Mutating a minibinder against a Rhizobium thioesterase

The target was a thioesterase from an unclassified Rhizobium.

Target sequence: MGHMNVQYYVAAFDQAMWHLVHALGYRTEWQKERGEGWADVQHNVSFSKELAVGSLFYVESAVSNIGGKSLTSFHRLYNINGELSASNEIKSVYFDLVERKGLVLPDEIRLNAEKHLEHKKLPGN

Starting minibinder: GLSLVSNALVVIIKNGNKLVQFVLYQADGLSKDDMLKRLEELKNFFKKLKEKYEDKEKLEKYIKKTEALQKKIEEADDDKYFDIFKKDAKHFNQ

In silico complex, binder last:
Amino acid sequence: MGHMNVQYYVAAFDQAMWHLVHALGYRTEWQKERGEGWADVQHNVSFSKELAVGSLFYVESAVSNIGGKSLTSFHRLYNINGELSASNEIKSVYFDLVERKGLVLPDEIRLNAEKHLEHKKLPGN
Amino acid sequence: GLSLVSNALVVIIKNGNKLVQFVLYQADGLSKDDMLKRLEELKNFFKKLKEKYEDKEKLEKYIKKTEALQKKIEEADDDKYFDIFKKDAKHFNQ
Repeated sequence: MGHMNVQYYVAAFDQAMWHLVHALGYRTEWQKERGEGWADVQHNVSFSKELAVGSLFYVESAVSNIGGKSLTSFHRLYNINGELSASNEIKSVYFDLVERKGLVLPDEIRLNAEKHLEHKKLPGN
Repeated sequence: GLSLVSNALVVIIKNGNKLVQFVLYQADGLSKDDMLKRLEELKNFFKKLKEKYEDKEKLEKYIKKTEALQKKIEEADDDKYFDIFKKDAKHFNQ
């Protein structure tokens, strides 16, 4: 009843994703100037401890996988006591907004994504 | 409906290979006293992070900005404090 609903979590993860790609070198001006953006093709959300509406929280974001045209990022939302409230693994495709098809990641973004790559064992080989 | 006005204060810190974003959600409708309590929580959390995160100087800067915002809000008229919060939140990362 006074807890954050799914819509608030989704907004927080979306904002975190945009901050992450900006840190990787993407600029929102590229949408108009180049017709290039991002398409989220999968979200895998898990919910743990509830978070009261209006509570302070923080999101840690890192890159978990780098494909030819795609980026997988992992986001963990914590309350101020460091307890996990939710997590989201997001697979995003670099995208031609005019032709509506996937694009190879620009070299600068790929290089920066490697610097943010989370060092852990990946399931699925 | 979803209101995004409530996440007006955002702090972004780089820590190793991670990007860390702090969000004060749902400030819309908070009383002056509740807002001050949340800013105190944020300040205390930054103090804890100074012990763990590499960029201690940036966290000290945010602690001082939080204290300054608390003082402005404490001193504000009861019909002005929310506007002060929104104005300062827009530039908090700068």

All structures and outcomes here were computed rather than measured, so they are only a model's predictions about binding.

1. The first design carried Q21E, in the binder's second strand. Gln21 had rested against the target's Gln15 and Ala16, hydrogen-bonded to its His19 and paired backbone to backbone with its Val59. The mutation was predicted to boost binding, and this design became the baseline. Glu21 kept those contacts, added a hydrogen bond to Gln15 and sat more snugly against His19, although the binder's Tyr53 lost its bond to the target's Glu60. A carboxylate is a strong hydrogen-bond acceptor, which probably suited the neighboring amide and imidazole.

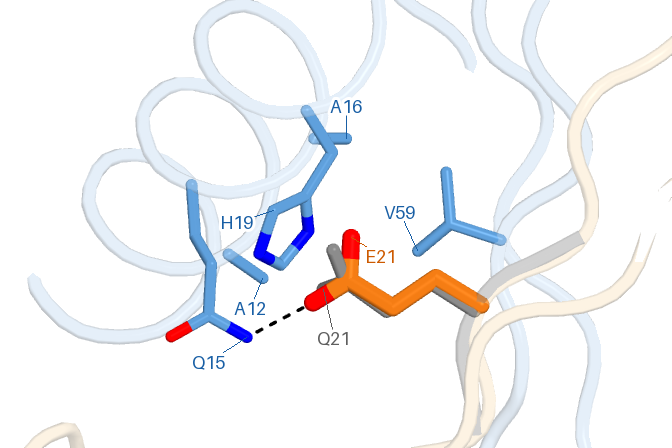
Q21E beside the target's Gln15, Ala16, His19 and Val59, with the old side chain in gray, the new one in orange and target residues in blue. Throughout, dashed lines are the polar contacts of just the one model drawn; some don't hold up in repeat predictions, and the text doesn't count them.

2. Next came L19T and L42T. On the binder's second strand, Leu19 had nestled against the target's His19, Leu20 and Ala23 while its backbone bonded to Ser61. Leu42, in the binder's first helix, had touched the target's Leu56. The design underperformed the baseline in silico and was dropped. Thr19 retained only the backbone bond, and Thr42 hardly reached Leu56. Both threonines were shorter and more polar than the leucines they replaced, so lost hydrophobic contact at either site could have been responsible.

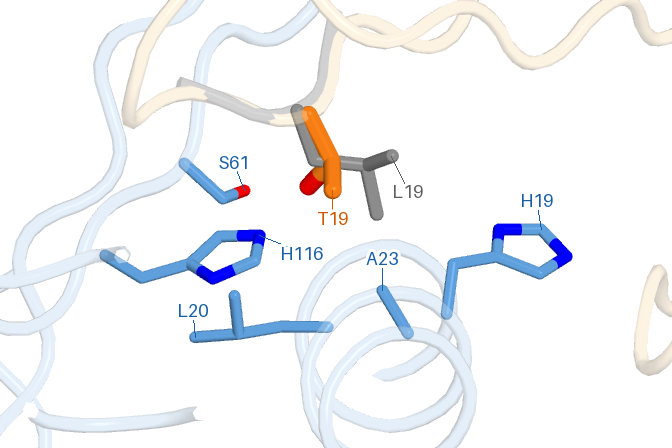
L19T with the target's His19, Leu20, Ala23, Ser61 and His116.

3. L19V changed the same strand leucine, this time alongside Y25F. The binder's Tyr25, in the loop after that strand, had lain against the target's Tyr8, Gly54 and Phe57. This pair ranked worse than the baseline and was set aside. Val19 kept the backbone bond and reached Leu20, but not His19 or Ala23. Phe25 touched only Gly54, having lost both aromatic partners. Valine may have been too short, or the tyrosine hydroxyl may have helped position its ring; the pairing could not distinguish these ideas.

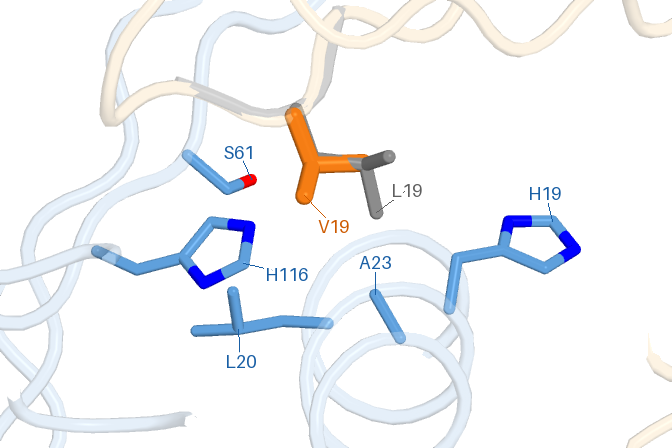
L19V shown with His19, Leu20, Ala23, Ser61 and His116 of the target.

4. This design combined L19I, L49E and D88E. While the binder's Leu19 had contacted the target's His19, Leu20 and Ala23, neither Leu49 in its first helix nor Asp88 in its third had a lasting contact with the target. The modelled interface improved, and all three mutations joined the baseline. Ile19 kept Leu20, Ala23 and the Ser61 backbone bond, and exchanged His19 for His116. Elsewhere, the binder's Leu4 met the target's Gln15, and its Asn17 eased away from Leu117. Isoleucine preserves leucine's bulk and generally suits strands, but the new glutamates, though outside the interface, could have contributed through the binder's fold or charge.

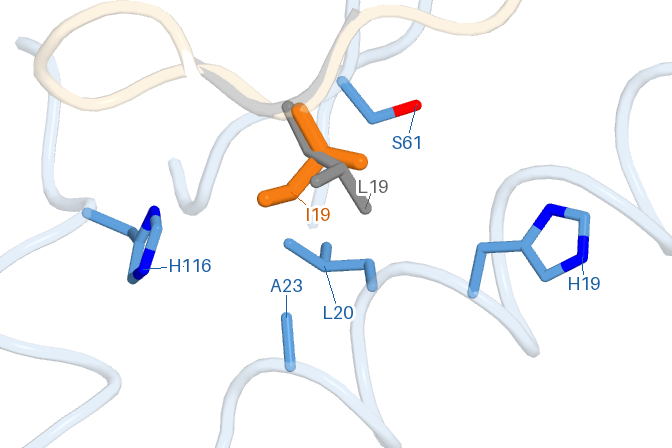
L19I among the target's His19, Leu20, Ala23, Ser61 and His116.

5. F22T replaced a ring on the binder's second strand that had leaned on the target's Tyr58. It was predicted to diminish binding and was not kept. Thr22 still touched Tyr58, but the binder's nearby Val20 no longer did, and a few contacts gained elsewhere evidently did not compensate. A small polar side chain probably covered the tyrosine less well than a broad aromatic one.

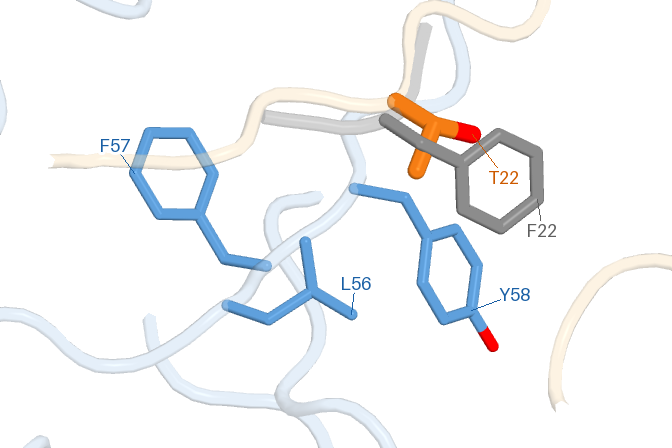
F22T next to the target's Leu56, Phe57 and Tyr58.

6. K14P altered the binder's first strand, where Lys14 had by now only grazed the target's His116. The design outperformed the baseline in silico and replaced it. Pro14 made no persistent contact with the target. However, the binder's Glu21 rested against the target's His19, and its Tyr25 gained a hydrogen bond to the backbone of Tyr8, while its Ile19 lost touch with Leu20. Proline restricts the backbone and may have helped shape the turn leading into the second strand, though the contacts alone did not establish a cause.

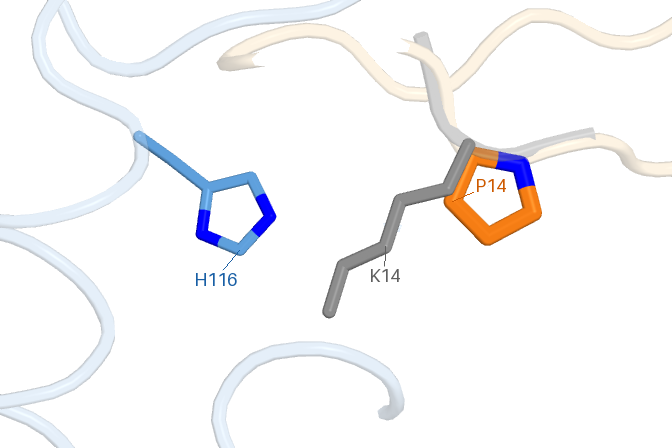
K14P and the target's His116.

7. I12E, Y25H and D34E were tested together. Ile12, on the binder's first strand, had touched the target's His19. Tyr25 had contacted the target's Tyr8 and Phe57 and hydrogen-bonded to the backbones of Tyr8 and Ala12, while Asp34, in the first helix, had no regular partner on the target. The modelled interface deteriorated, so the baseline stood. Glu12 still met His19, and Glu34 stayed out of the interface. His25 kept the aromatic contacts but lost both hydrogen bonds, even as the binder's Gln26 picked up the target's Tyr8 and Val53. The shorter reach of histidine or the new charge at position 12 could have explained the decline.

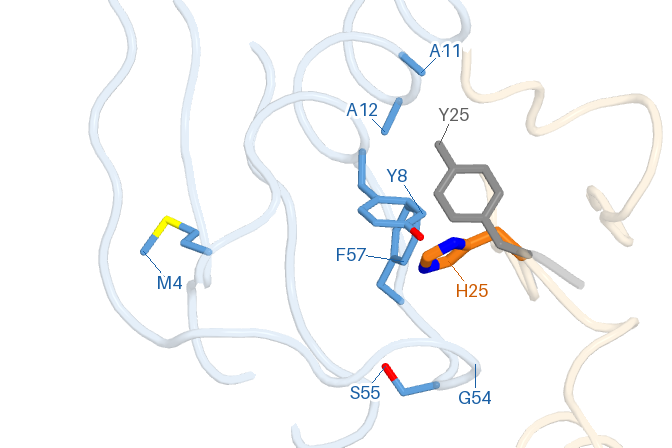
Y25H with the target's Met4, Tyr8, Ala12 and Phe57 among the surrounding residues.

8. Q26D changed a binder loop residue that had no consistent target contact in the baseline. Predicted binding was essentially unchanged, and Gln26 was retained. Asp26 hydrogen-bonded to the target's Tyr8 and touched both Tyr8 and Val53, but the binder's Tyr25 lost its bond to the Tyr8 backbone. The neighbors seemed to have traded one interaction for another, a reminder that a new hydrogen bond need not be a net gain.

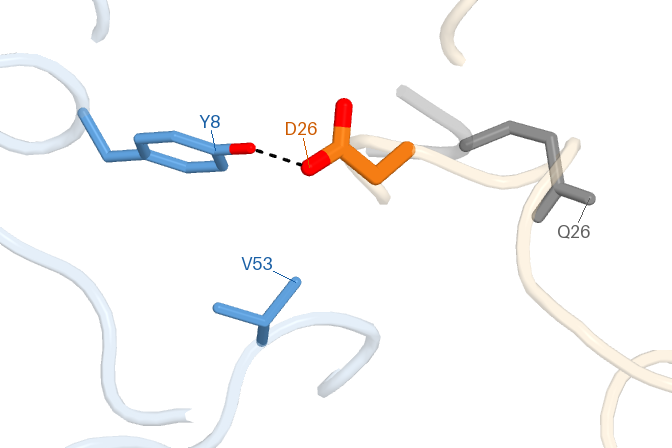
Q26D near the target's Tyr8 and Val53.

9. I12H and I19N replaced an isoleucine on each of the binder's first two strands. Ile12 had lain against the target's His19, and Ile19 against its Ala23 and His116. The design was predicted to bind more weakly and was discarded. His12 stayed in contact with His19. Asn19 kept the Ser61 backbone bond and formed a bond to the backbone of His19, but left Ala23 and His116. That polar bond may have been a poor substitute for hydrophobic packing, although the histidine could also have been costly.

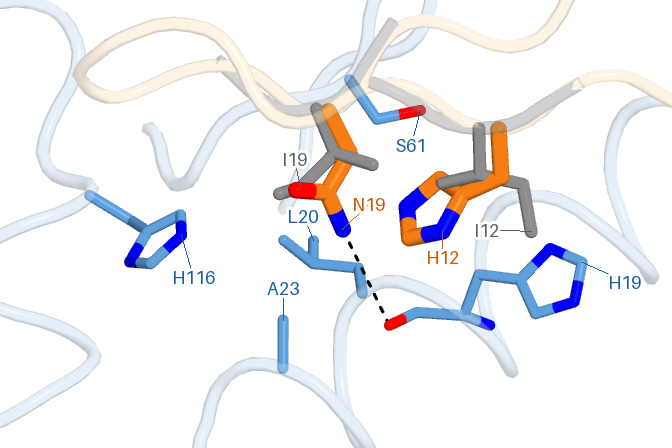
I19N and I12H with the target's His19, Leu20, Ala23, Ser61 and His116.

10. E21R and L24A both fell on the binder's second strand. Glu21 had hydrogen-bonded to the target's Gln15 and His19, and Leu24 had pressed against its Leu56. This design ranked far worse, and neither mutation was carried forward. Arg21 still bonded to Gln15 and the Val59 backbone but lost His19, while Ala24 only brushed Leu56. The binder's Tyr25 also lost its bond to the Tyr8 backbone. A long cation probably suited His19 less well than a carboxylate, and trimming the leucine removed nonpolar contact, so the drop could not be assigned to either alone.

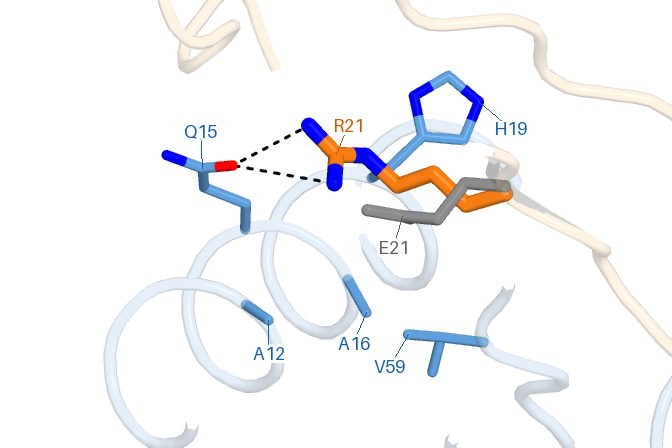
E21R beside Ala12, Gln15, Ala16, His19 and Val59 of the target.

11. The next pair was K18I and R38Y. Lys18, on the binder's second strand, had formed a salt bridge with the target's Glu60. Arg38, in the first helix, had hydrogen-bonded to the backbone of the target's Gly54 and touched Ser55. The modelled interface deteriorated sharply, leaving the baseline in place. Ile18 remained against Glu60 but could not pair with its charge, and Tyr38 kept Ser55 without the Gly54 bond. Losing these polar links was a likely cause, though their separate shares were unknown.

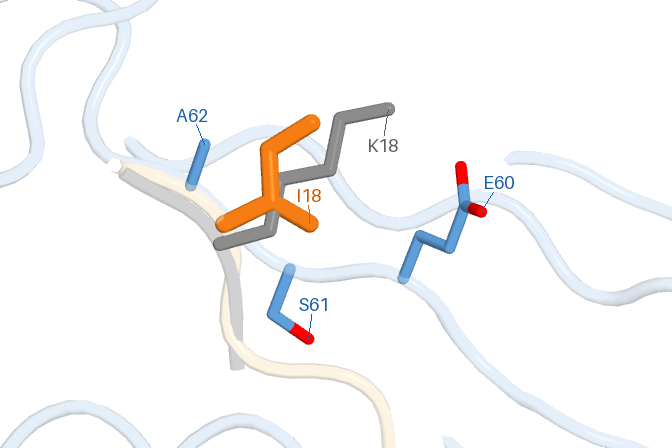
K18I with the target's Glu60, Ser61 and Ala62.

12. N17Q lengthened a residue in the loop between the binder's strands. Asn17 had contacted the target's His116 and Leu117 and hydrogen-bonded to the Leu117 backbone. The design ranked about level with the baseline and was not adopted. Gln17 preserved that bond and the His116 contact, and added a backbone hydrogen bond with His116, but no longer nestled against Leu117. Either amide appeared able to serve this end of the interface.

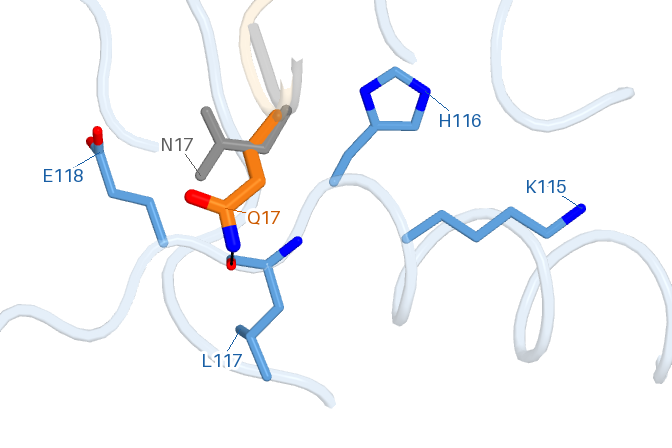
N17Q alongside the target's Lys115, His116, Leu117 and Glu118.

13. Y53F and D77S changed two binder loop residues, neither of which had a sustained target contact in the baseline. Together they were predicted to boost binding, and both were carried forward. Phe53 and Ser77 also stayed clear of the target, and the only new contact was between the binder's Tyr25 and the target's Ala12. The contacts explained little here; an indirect effect of either mutation on the binder's shape or charge was possible.

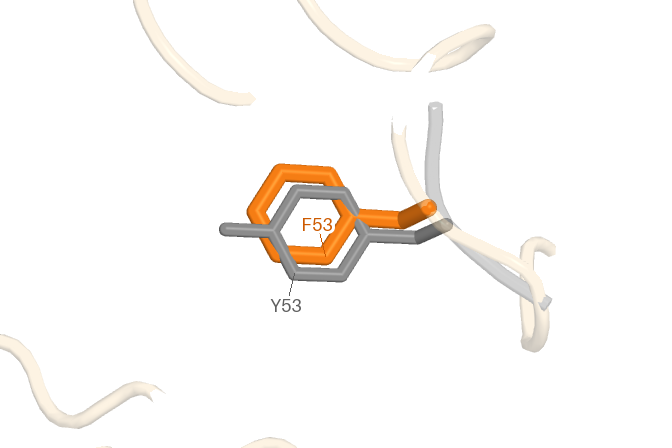
Y53F, with no target residue close enough to be drawn.

14. L42M revisited the leucine in the binder's first helix that rested on the target's Leu56. The design performed about the same as the baseline in silico, so Leu42 stayed. Met42 maintained the Leu56 contact, while the binder's Tyr25 slipped away from the target's Ala12. A flexible hydrophobic side chain of similar size could apparently do the same job.

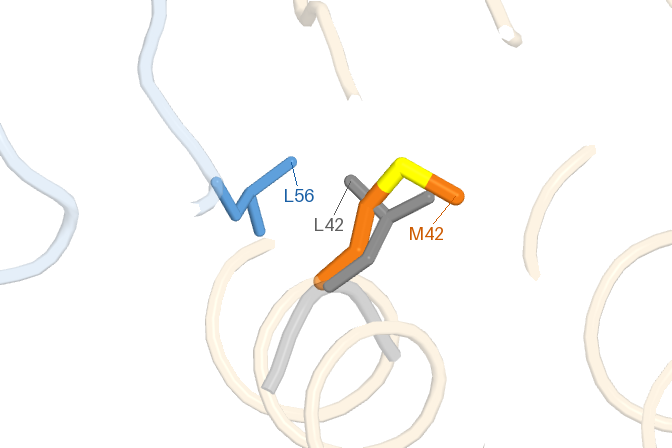
L42M and the target's Leu56.

15. I12N changed only the binder's first-strand isoleucine, which had lain against the target's His19. The design was predicted to bind more weakly and was dropped. Asn12 scarcely reached His19, and the binder's Tyr25 lost the target's Ala12, although its Val10 gained Gln15. Glutamate and histidine had preserved the His19 contact in designs that also ranked worse, so proximity alone may not have been enough. Isoleucine's nonpolar surface or its preference for strands probably mattered.

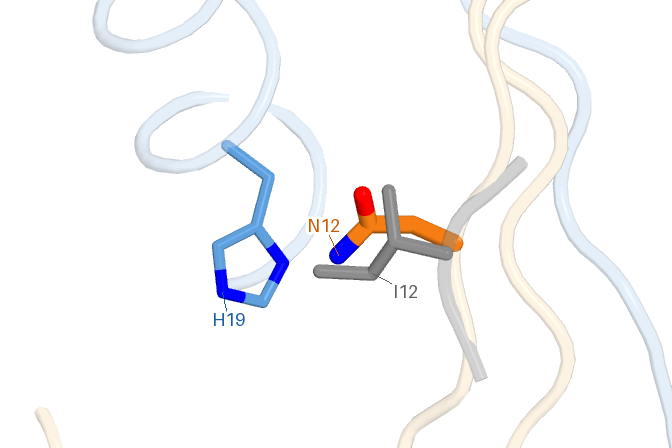
I12N next to the target's His19.

16. E41K reversed a charge in the binder's first helix, where Glu41 had only skimmed the target's Leu56 and Ile80. It underperformed the baseline by a wide margin in silico and was not kept. Lys41 still grazed Leu56. The binder's Tyr25 lost both its contact and its hydrogen bond with the target's Ala12, and its Arg38 lost Ser55. Such light contacts at position 41 did not explain so large a fall. One possibility was that lysine repelled Arg38, a helical turn away, and unsettled that region.

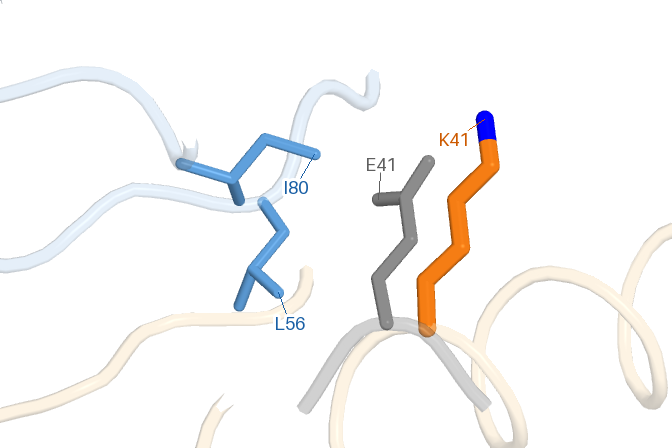
E41K with the target's Leu56 and Ile80.

17. R38E reversed the charge of the binder's Arg38, which had touched the target's Ser55 and bonded to the backbone of Gly54. It ranked worse, and the arginine remained. Glu38 gave up both interactions and hydrogen-bonded to the backbone of the target's Leu56 instead. Arginine's long reach and hydrogen-bond donors probably fitted this target loop better, consistent with tyrosine also having lost the Gly54 bond.

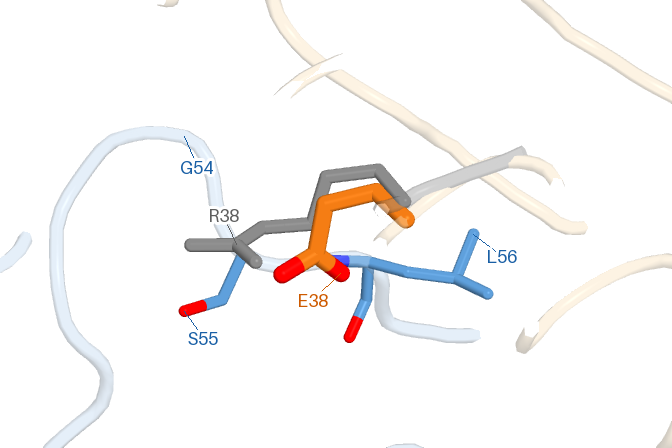
R38E beside the target's Gly54, Ser55 and Leu56.

18. I19L restored the binder's original residue where Ile19 had contacted the target's Ala23 and His116. The modelled interface was neither better nor worse, and the baseline kept Ile19. Leu19 returned to the target's His19, Leu20 and Ala23, left His116 and preserved the Ser61 backbone bond. Either large aliphatic residue seemed adequate, which cautioned against crediting isoleucine alone for the gain in design 4.

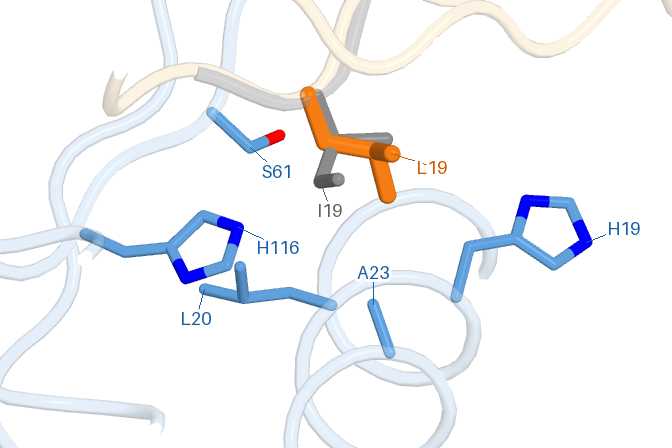
I19L with the target's His19, Leu20, Ala23, Ser61 and His116.

The best overall was design 13, carrying K14P, L19I, Q21E, L49E, Y53F, D77S and D88E. It ranked far better than the starting minibinder, and its interface was predicted with confidence.

Final sequence: GLSLVSNALVVIIPNGNKIVEFVLYQADGLSKDDMLKRLEELKNFFKKEKEKFEDKEKLEKYIKKTEALQKKIEEASDDKYFDIFKKEAKHFNQ

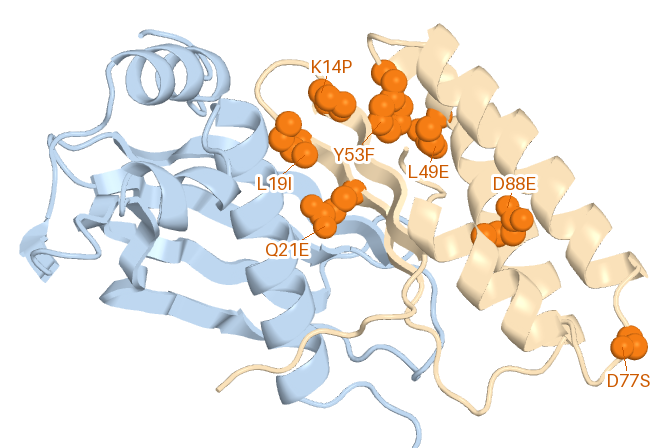
The whole final complex, with the target in pale blue, the binder in pale orange and side chains that differ from the start as orange spheres.

Against this target, the predictions favor a binder strand that pairs with the target's own, with binder positions 19, 21 and 23 bonding to the backbones of Ser61, Val59 and Phe57. Toward the target's helix, they favor glutamate at binder position 21 for Gln15 and His19, isoleucine at 12 for His19, and leucine or isoleucine at 19 near Ala23. Designs with smaller or more polar residues at 19 ranked worse, though each carried another mutation.

The modelled interface also favors nonpolar cover for the target's Leu56, Tyr58 and Ile80, supplied by the binder's Phe22, Leu24, Phe45 (never varied) and leucine or methionine at 42. Around the edges, the best design used the binder's Tyr25 against the target's Tyr8, Ala12 and Phe57, Lys18 against Glu60, Arg38 at the Gly54 backbone, and Asn17 at the Leu117 backbone, where glutamine also served. The support for Lys18, Leu24 and Tyr25 came only from combined mutations. Proline at binder position 14 was favored without touching the target.

The clearest things to avoid, according to single-mutation predictions, are lysine at binder position 41, glutamate at 38, threonine at 22 and asparagine at 12. The pairs E21R with L24A and K18I with R38Y were also strongly disfavored.